# Nanobody mutations at the interface with a bacterial nucleotidyltransferase domain protein

The target was a bacterial nucleotidyltransferase domain protein, possibly a single domain of it.

Target sequence: MPINEEILKIKDIILNSVDCERIYLFGSYAYGTPTADSDYDFYVVLKDDFPEKPIIAMEMINRSLMNFNTRMPIDVLANYKNRFEYRSSQPTIERKINKEGILLYG

Starting nanobody, numbered sequentially along the chain: QVQLQESGGGLVQAGGSLRLSCKASGITSSVDTFTWYRQAPGKERELVALITILGTKYTVDSVKGRFTISRDNVQNTVYLEMNNLKPEDTAVYYCNAELWDEPVEYWGQGTQVTVSS

Modelled complex:
Amino acid sequence: MPINEEILKIKDIILNSVDCERIYLFGSYAYGTPTADSDYDFYVVLKDDFPEKPIIAMEMINRSLMNFNTRMPIDVLANYKNRFEYRSSQPTIERKINKEGILLYG
Amino acid sequence: QVQLQESGGGLVQAGGSLRLSCKASGITSSVDTFTWYRQAPGKERELVALITILGTKYTVDSVKGRFTISRDNVQNTVYLEMNNLKPEDTAVYYCNAELWDEPVEYWGQGTQVTVSS
Repeated sequence: MPINEEILKIKDIILNSVDCERIYLFGSYAYGTPTADSDYDFYVVLKDDFPEKPIIAMEMINRSLMNFNTRMPIDVLANYKNRFEYRSSQPTIERKINKEGILLYG
Repeated sequence: QVQLQESGGGLVQAGGSLRLSCKASGITSSVDTFTWYRQAPGKERELVALITILGTKYTVDSVKGRFTISRDNVQNTVYLEMNNLKPEDTAVYYCNAELWDEPVEYWGQGTQVTVSS
């Protein structure tokens, strides 16, 4: 369930920044008890043929978010779909996100 | 042949502190993301904290404010400062490294942290 309009706006900015398969919300806003000081945590599942390294995708997204006015830190992680799916088969953060994250796009 | 070596574990009383280190060797580039996981007896391995080469950090709520992750990119070493330790922090702590130019990830052997009450 979407928590607030800021999260939806951030999702749209990510979509316009990188060509991706999915966007998840994770962390406190997805499965914890968020407070006024909690970070927004997003995981971006990139297409396997995305032309840049995942770290570059994260830089592109962070640049696109520079003008978004929020008081909370926005944490963005990214990886290719095949890496996300492989790591989801192991007891990793990706498995928790795949099972318990909120799918915002995809 | 990439290897991760954790150190700094041990036995500590509740309320105490430990500093874990994990050095990545045998690489020709920098580690993109270091992640600390832990596994308590009878439980599944769980995320503790991560740090990317860009400096982005994520720490799970259960240890936020008590644990701090940092890295030294010159030495390819990640650290976990653990303060105000509790018995429920008792686990084997594992270092994980993702190297962007290799499609695989690397795991350390683990270091035991035991917090007595």

Every structure and every statement about binding here came from computation, not from experiment.

## CDR2 and the CDR3 loop

The first variant combined L50E and T52N in CDR2. Leu50 rested against the target's strand residue Leu77, while Thr52 only grazed target Ile55 and Leu77. The pair ranked far worse than the starting design, which remained the template. No reliable binding mode emerged. Placing a charge against a leucine was a plausible cause, though the mutations were not tested separately.

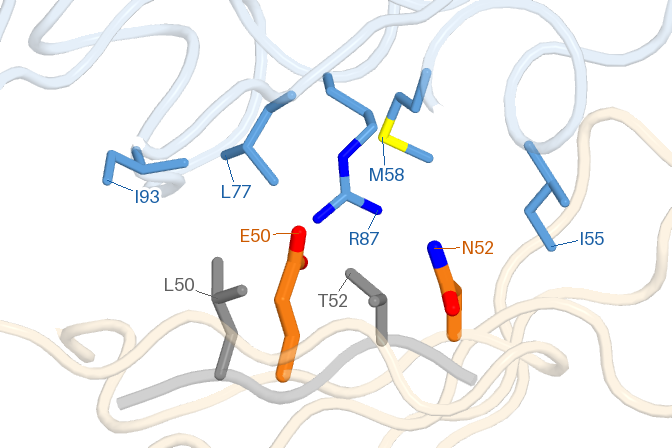
L50E and T52N near target Ile55, Met58 and Leu77, with old side chains in gray, new ones in orange and target residues in blue. These views use one predicted model apiece and draw its polar contacts as dashes; the description keeps to bonds found in a majority of the models.

Y58F removed the hydroxyl from a CDR2 tyrosine that lay against target Phe26, Asp41 and Ile93. Predicted affinity was essentially unchanged, and the template kept its tyrosine. Phenylalanine made the same contacts, suggesting that the ring mattered more than the hydroxyl.

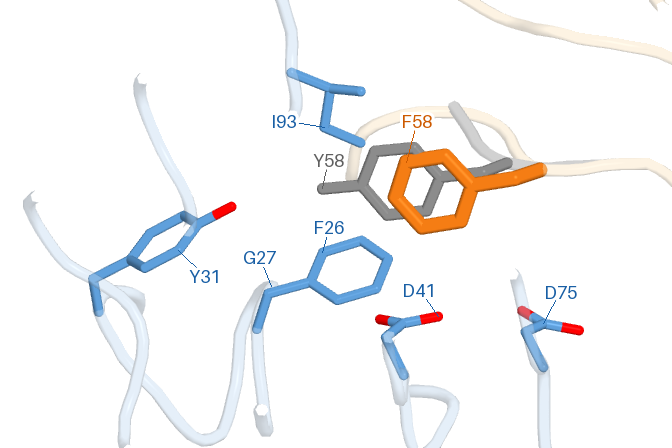
Y58F beside target Phe26, Asp41 and Ile93.

P103E changed a CDR3 proline whose backbone hydrogen-bonded to target Arg83. This variant ranked about level with the template and was not adopted. Glu103 hardly reached Arg83, and the binder's Glu98 lost its salt bridge to that arginine, while binder Asp101 gained contact with target Lys53. Adding an acid near an arginine had not been enough to create an ion pair.

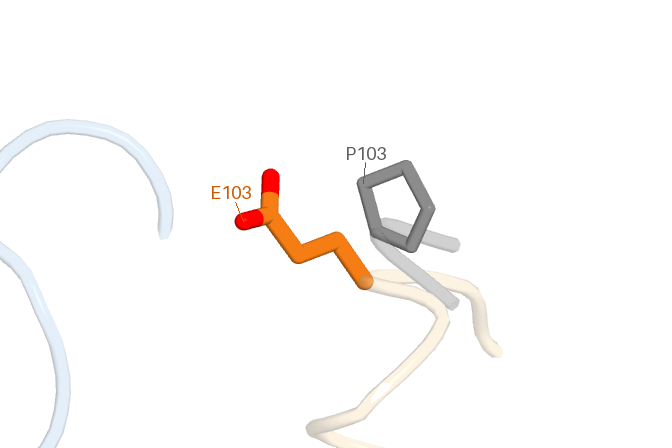
P103E, with no target residue close enough to be drawn.

Next came W100Y with V104E, both in CDR3. Trp100 leaned on target Pro54, and Val104 brushed target Arg83. Together they were expected to enhance affinity greatly, and this variant became the template. Tyr100 kept the Pro54 contact and also reached target Ile55, Met58 and Asn79, while binder Asp101 met target Lys53. Glu104 stayed peripheral. The smaller ring may have settled more fully against the helix carrying Ile55, but neither mutation could be credited alone.

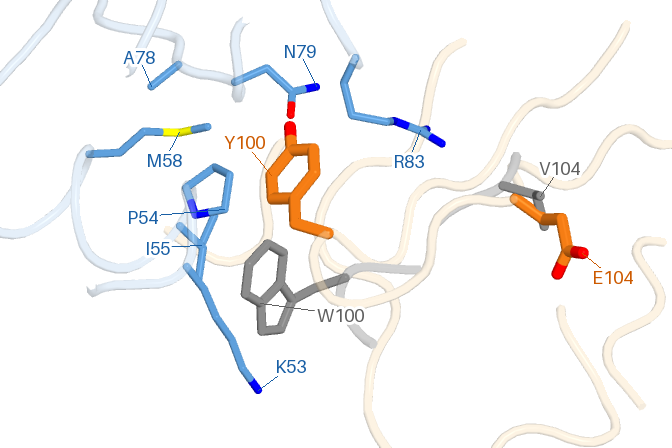
W100Y and V104E with target Pro54, Ile55, Met58, Asn79 and Arg83.

## The hydrophobic contacts and their neighbors

L50Y and Y58H were then made together. Leu50 sat on target Leu77, and in this template Tyr58 covered target Phe26, Gly27, Asp41 and Ile93. The variant ranked far worse and was dropped. Its placement on the target was too uncertain to assign contacts. Tyrosine may have crowded position 50, and histidine may have been too small and polar for position 58.

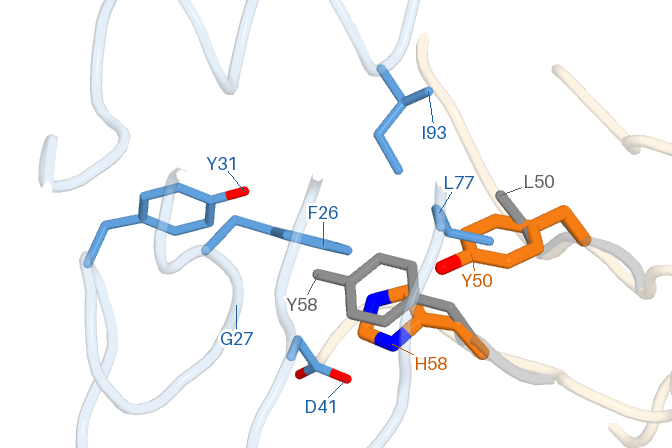
L50Y and Y58H laid onto the earlier design's pose, near target Phe26, Asp41, Leu77 and Ile93.

Another variant paired D32L in CDR1 with E98D in CDR3. Asp32 skimmed target Ile55. Glu98 hydrogen-bonded to target Asn79 and formed a salt bridge with Arg87, close to the target's like-charged Glu94. A large drop in affinity was predicted, so the template stood.

Leu32 made only glancing contacts around target Ile55 and Asn79, while Asp98 kept the old interactions and added a salt bridge to target Arg83. Elsewhere, binder Tyr37 lost a hydrogen bond to target Arg87 as binder Asn96 gained one, and Tyr100 slipped off target Met58. Leucine might have disturbed the neighboring Tyr100, but these mixed changes did not clearly explain the result.

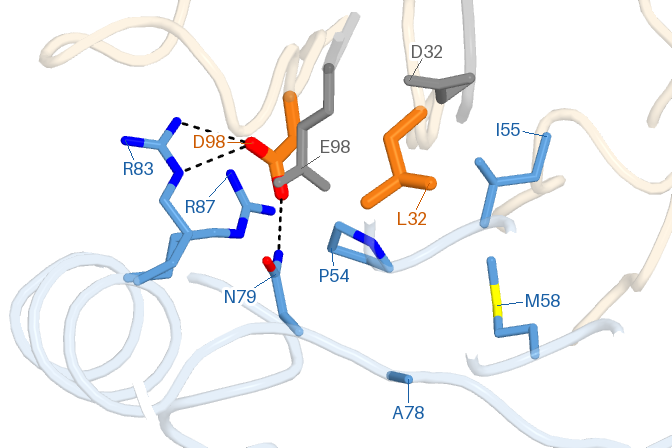
D32L and E98D among target Ile55, Met58, Asn79, Arg83 and Arg87.

L54P with Y100V altered both sides of the grip on one target helix. Leu54 in CDR2 touched target Ile55, Met58 and Glu59, and Tyr100 touched target Pro54, Ile55, Met58 and Asn79. This combination ranked far below the template and was set aside. No dependable complex was predicted. Both replacements offered less surface, and proline could also have distorted CDR2.

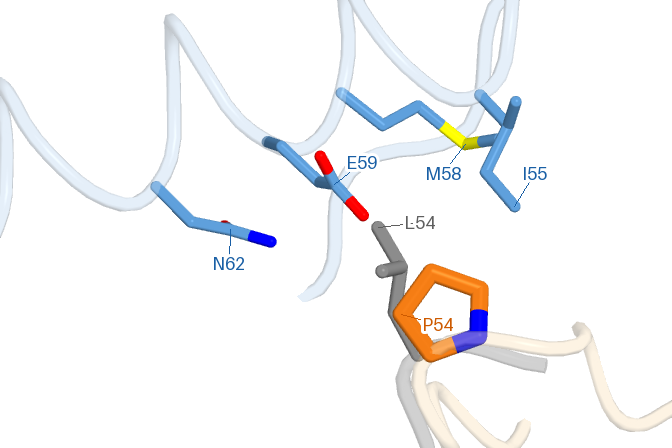
L54P beside target Ile55, Met58 and Glu59.

L50I and L54T replaced the leucine on target Leu77 and the leucine on target Ile55, Met58 and Glu59. They were expected to reduce affinity sharply and were not kept. Ile50 retained Leu77 and reached target Ile93, but Thr54 lost Met58, and binder Tyr58 lost target Gly27. Threonine was probably too short and polar to cover the helix, although isoleucine's different branching could also have contributed.

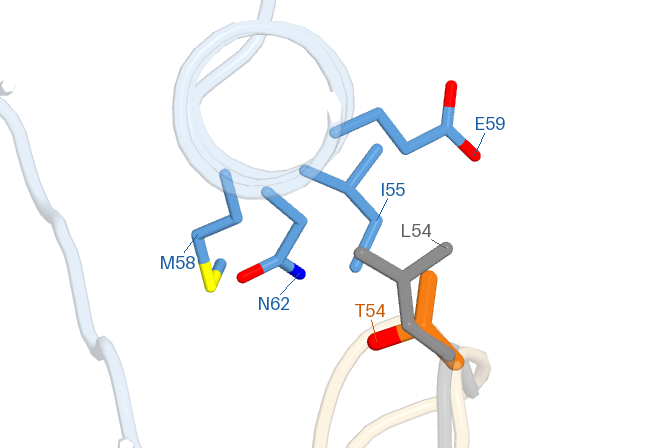
L54T with target Ile55, Met58 and Glu59.

Y58S and E104N changed the ring lying on target Phe26, Gly27, Asp41 and Ile93, along with a glutamate at the fringe of target Arg83. The outcome was a far worse ranking, leaving the template in place. Ser58 kept only a faint contact with Phe26, and Asn104 remained marginal. The backbone hydrogen bond from binder Pro103 to Arg83 also disappeared. Losing the ring seemed the likelier cause, since it left a largely nonpolar patch uncovered.

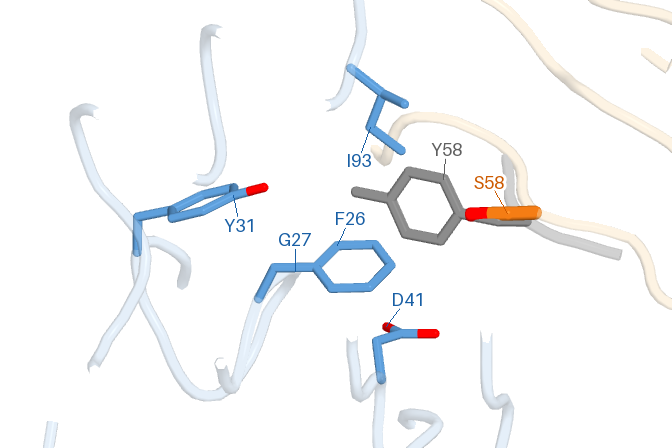
Y58S near target Phe26, Gly27, Asp41 and Ile93.

T33V in CDR1 was combined with N96Q in CDR3. Thr33 had no consistent target contact, and Asn96 only brushed target Arg87. The variant ranked better and became the new template.

Neither new side chain made a closer contact. Instead, binder Asp32 settled against target Ile55, Tyr100 now lay against target Lys53 and Ile55, and Glu98 no longer sat near target Glu94. Binder Tyr37 lost its hydrogen bond to the backbone of target Ile93. A subtle repositioning of the loops, perhaps easing charge repulsion, could have accounted for the gain, but the contacts gave no firm answer.

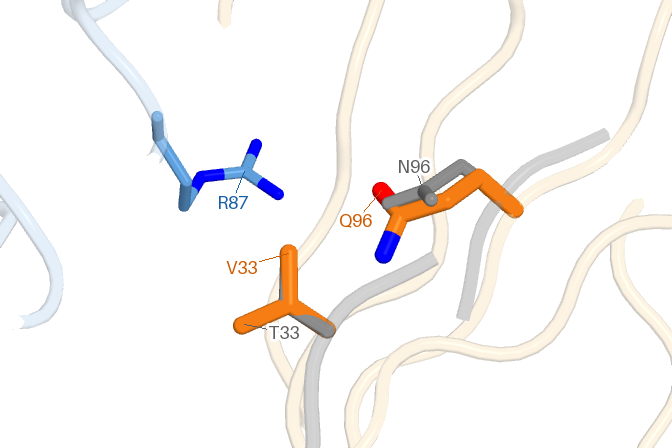
T33V and N96Q with target Arg87.

L54Y was tested alone, replacing the leucine against target Ile55, Met58 and Glu59. It was expected to reduce affinity substantially, and leucine stayed. The binder shifted on the target, with Tyr54 touching Ile55, Ile56 and Glu59 but missing Met58. Binder Tyr100 lost target Ile55, and binder Asp61 ended up near the like-charged target Asp39. The ring apparently could not fit without moving the rest of the interface.

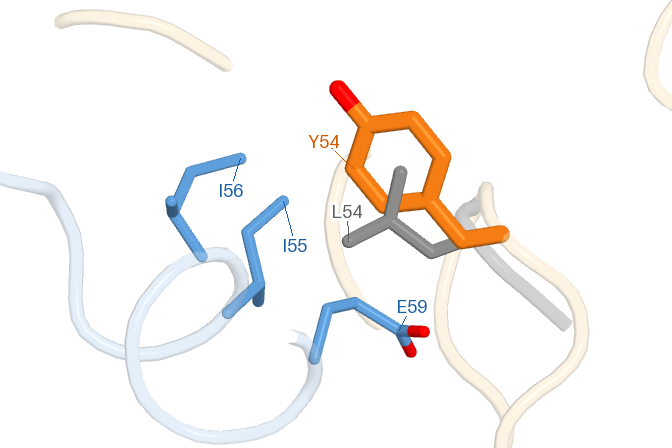
L54Y near target Ile55, Ile56 and Glu59, with the old binder laid onto the new pose.

D32I and Y58N came next, changing the aspartate on target Ile55 and the tyrosine on target Phe26, Gly27, Asp41 and Ile93. This variant ranked far worse and was discarded. Ile32 kept its contact, and binder Asp101 gained a salt bridge to target Lys53, but Asn58 only skimmed the patch that tyrosine had covered. As with serine, a small polar residue seemed a poor substitute for the ring, though D32I may have shared the blame.

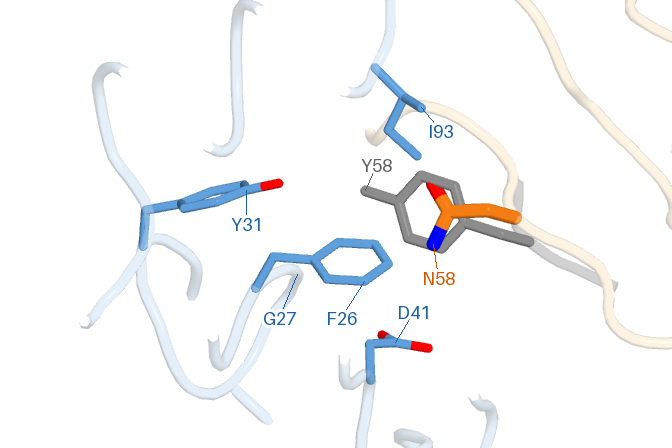
Y58N facing target Phe26, Gly27, Asp41 and Ile93.

Y100A with E105Y removed the ring against target Lys53 and Ile55 and replaced a CDR3 glutamate that formed a salt bridge with target Arg87. Predicted affinity fell steeply, and neither mutation was retained. Ala100 scarcely reached Lys53, while Tyr105 lay against target Arg87 and Thr92 without the charge pairing. Framework Glu44 also lost its salt bridge to target Arg95. A new one between binder Lys64 and target Asp39 apparently could not offset these losses.

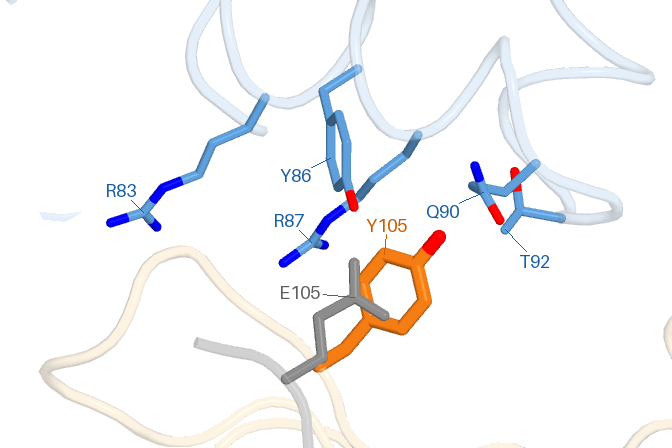
E105Y among target Arg83, Tyr86, Arg87 and Thr92.

L50F, on its own, enlarged the side chain resting on target Leu77. It ranked far worse, so the template was unchanged. Phe50 touched target Phe26 and Ile93 as well as Leu77, and binder Tyr37 regained its hydrogen bond to the Ile93 backbone. The extra contacts did not explain the decline. Since every variant replacing Leu50 had fared badly, the site probably needed leucine's particular shape as well as its hydrophobicity.

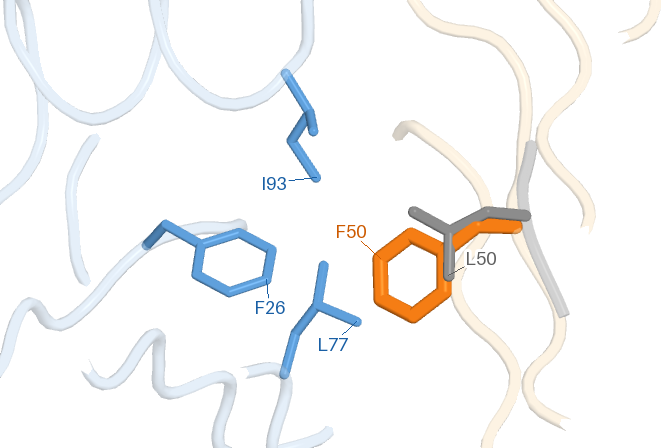
L50F with target Phe26, Leu77 and Ile93.

## CDR3 between Lys53 and the arginine helix

Y100P was a single mutation of the tyrosine lying against target Lys53 and Ile55. It was expected to reduce affinity greatly and was not carried forward. Pro100 had no lasting contact with the target. Proline may have altered the loop, but the valine and alanine variants were consistent with a simpler reading, that this position needed a large side chain to reach the target.

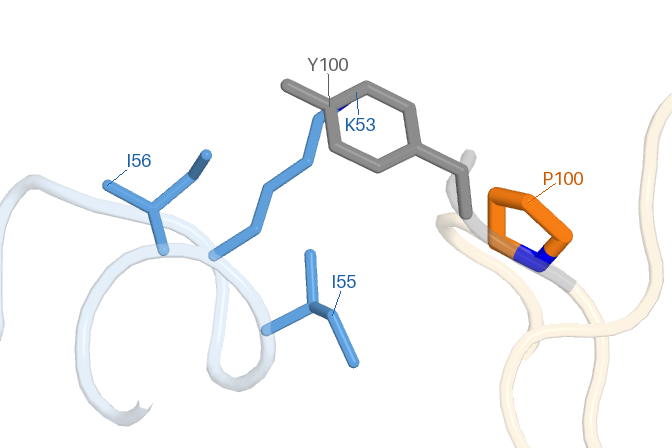
Y100P near target Lys53, Ile55 and Ile56.

E105D shortened the acid paired with target Arg87 by one methylene. The change was expected to enhance affinity, and this variant took over as the template. Asp105 formed salt bridges with both target Arg83 and Arg87, and binder Tyr37 recovered its hydrogen bond to the target's Ile93 backbone. The shorter side chain likely held its carboxylate where both arginines, a helical turn apart, could share it.

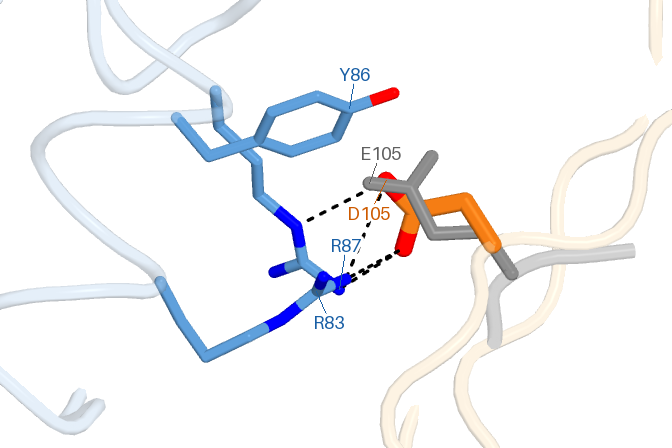
E105D beside target Arg83, Tyr86 and Arg87.

I53L was paired with E98D. Ile53 in CDR2 contacted target Ile55, while Glu98 hydrogen-bonded to target Asn79 and paired with Arg87. The ranking hardly moved, and the template was kept. Leu53 loosened its hold on Ile55, and Asp98 lost the hydrogen bond but preserved the salt bridge. Either acid thus seemed acceptable at position 98, which pointed toward D32L in the earlier pair, although the templates differed.

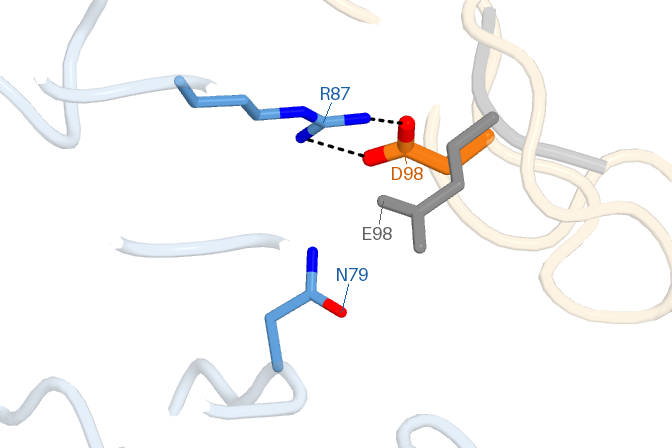
E98D with target Asn79 and Arg87.

D101I and P103A changed an aspartate that grazed target Lys53 and the proline whose backbone bonded to target Arg83. The pair ranked worse and was left behind. Ile101 stayed marginal, and Ala103 kept the backbone bond. However, binder Asp32 lost target Ile55, Tyr100 traded target Lys53 for Pro54, and Glu98 gained a salt bridge to Arg83 while nearing target Glu94 again. A small rearrangement of CDR3, or the loss of an acid near Lys53, may have been responsible.

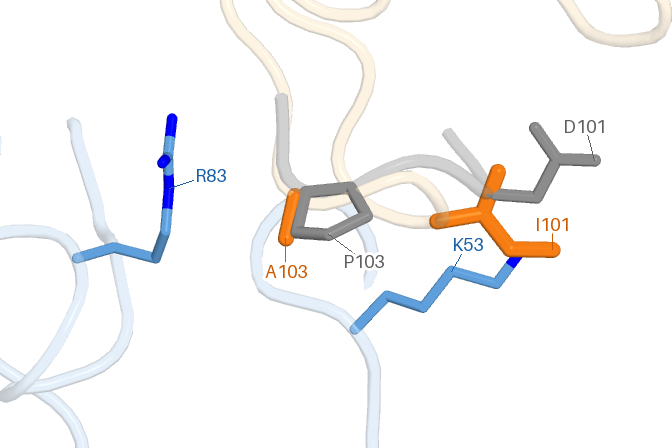
D101I and P103A near target Lys53 and Arg83.

P103T with E104M altered that same backbone-bonded proline and the glutamate just within reach of target Arg83. Expected affinity was about the same, so the template remained. Thr103 preserved the hydrogen bond, and Met104 was as peripheral as glutamate had been. This suggested that neither side chain mattered much, and that W100Y had been the main contributor when it arrived alongside V104E.

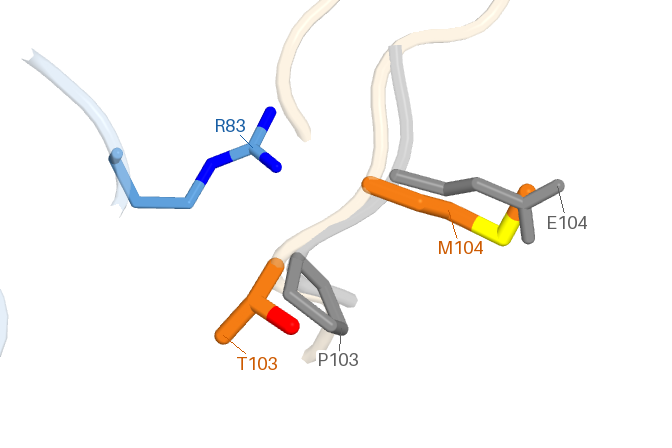
P103T and E104M with target Arg83.

## The whole interface

The best design was the template established by E105D, carrying T33V, N96Q, W100Y, V104E and E105D. It ranked far better than the starting nanobody, and its interface was predicted with confidence.

Final sequence: QVQLQESGGGLVQAGGSLRLSCKASGITSSVDVFTWYRQAPGKERELVALITILGTKYTVDSVKGRFTISRDNVQNTVYLEMNNLKPEDTAVYYCQAELYDEPEDYWGQGTQVTVSS

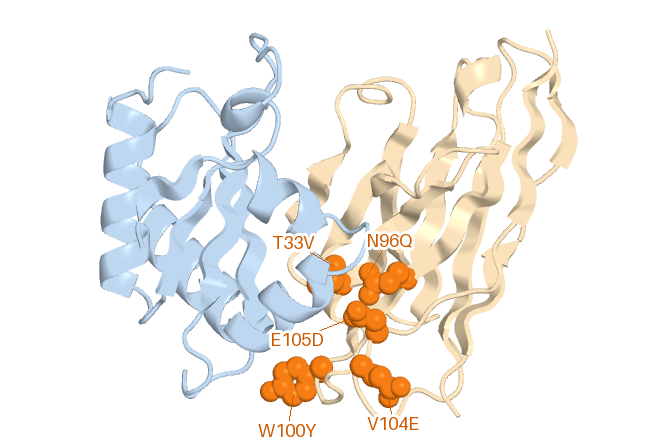
The final complex, with the target in pale blue, the binder in pale orange and side chains that differ from the start as orange spheres.

The predictions favored closely fitted nonpolar contacts. Binder position 50 was best served by leucine against target Leu77, and position 54 by leucine against target Ile55, Met58 and Glu59. Position 58 suited tyrosine or phenylalanine over target Phe26 and Ile93, and position 100 suited tyrosine beside target Lys53 and Ile55.

Against the target's Arg83 and Arg87, the predictions favored acids: aspartate at binder position 105, and glutamate or aspartate at 98. Positions 103 and 104 appeared tolerant. Framework Tyr37, Glu44, Arg45 and Leu47 met the target stretch from Pro91 to Arg95, but were never mutated, so their preferences remained unknown.

The changes to avoid, by these predictions, were aromatic rings at binder positions 50 and 54, small polar residues at 58, and small side chains at 100. Evidence from paired mutations also argued against polar or proline replacements for the two leucines, and against hydrophobic replacements for Asp32.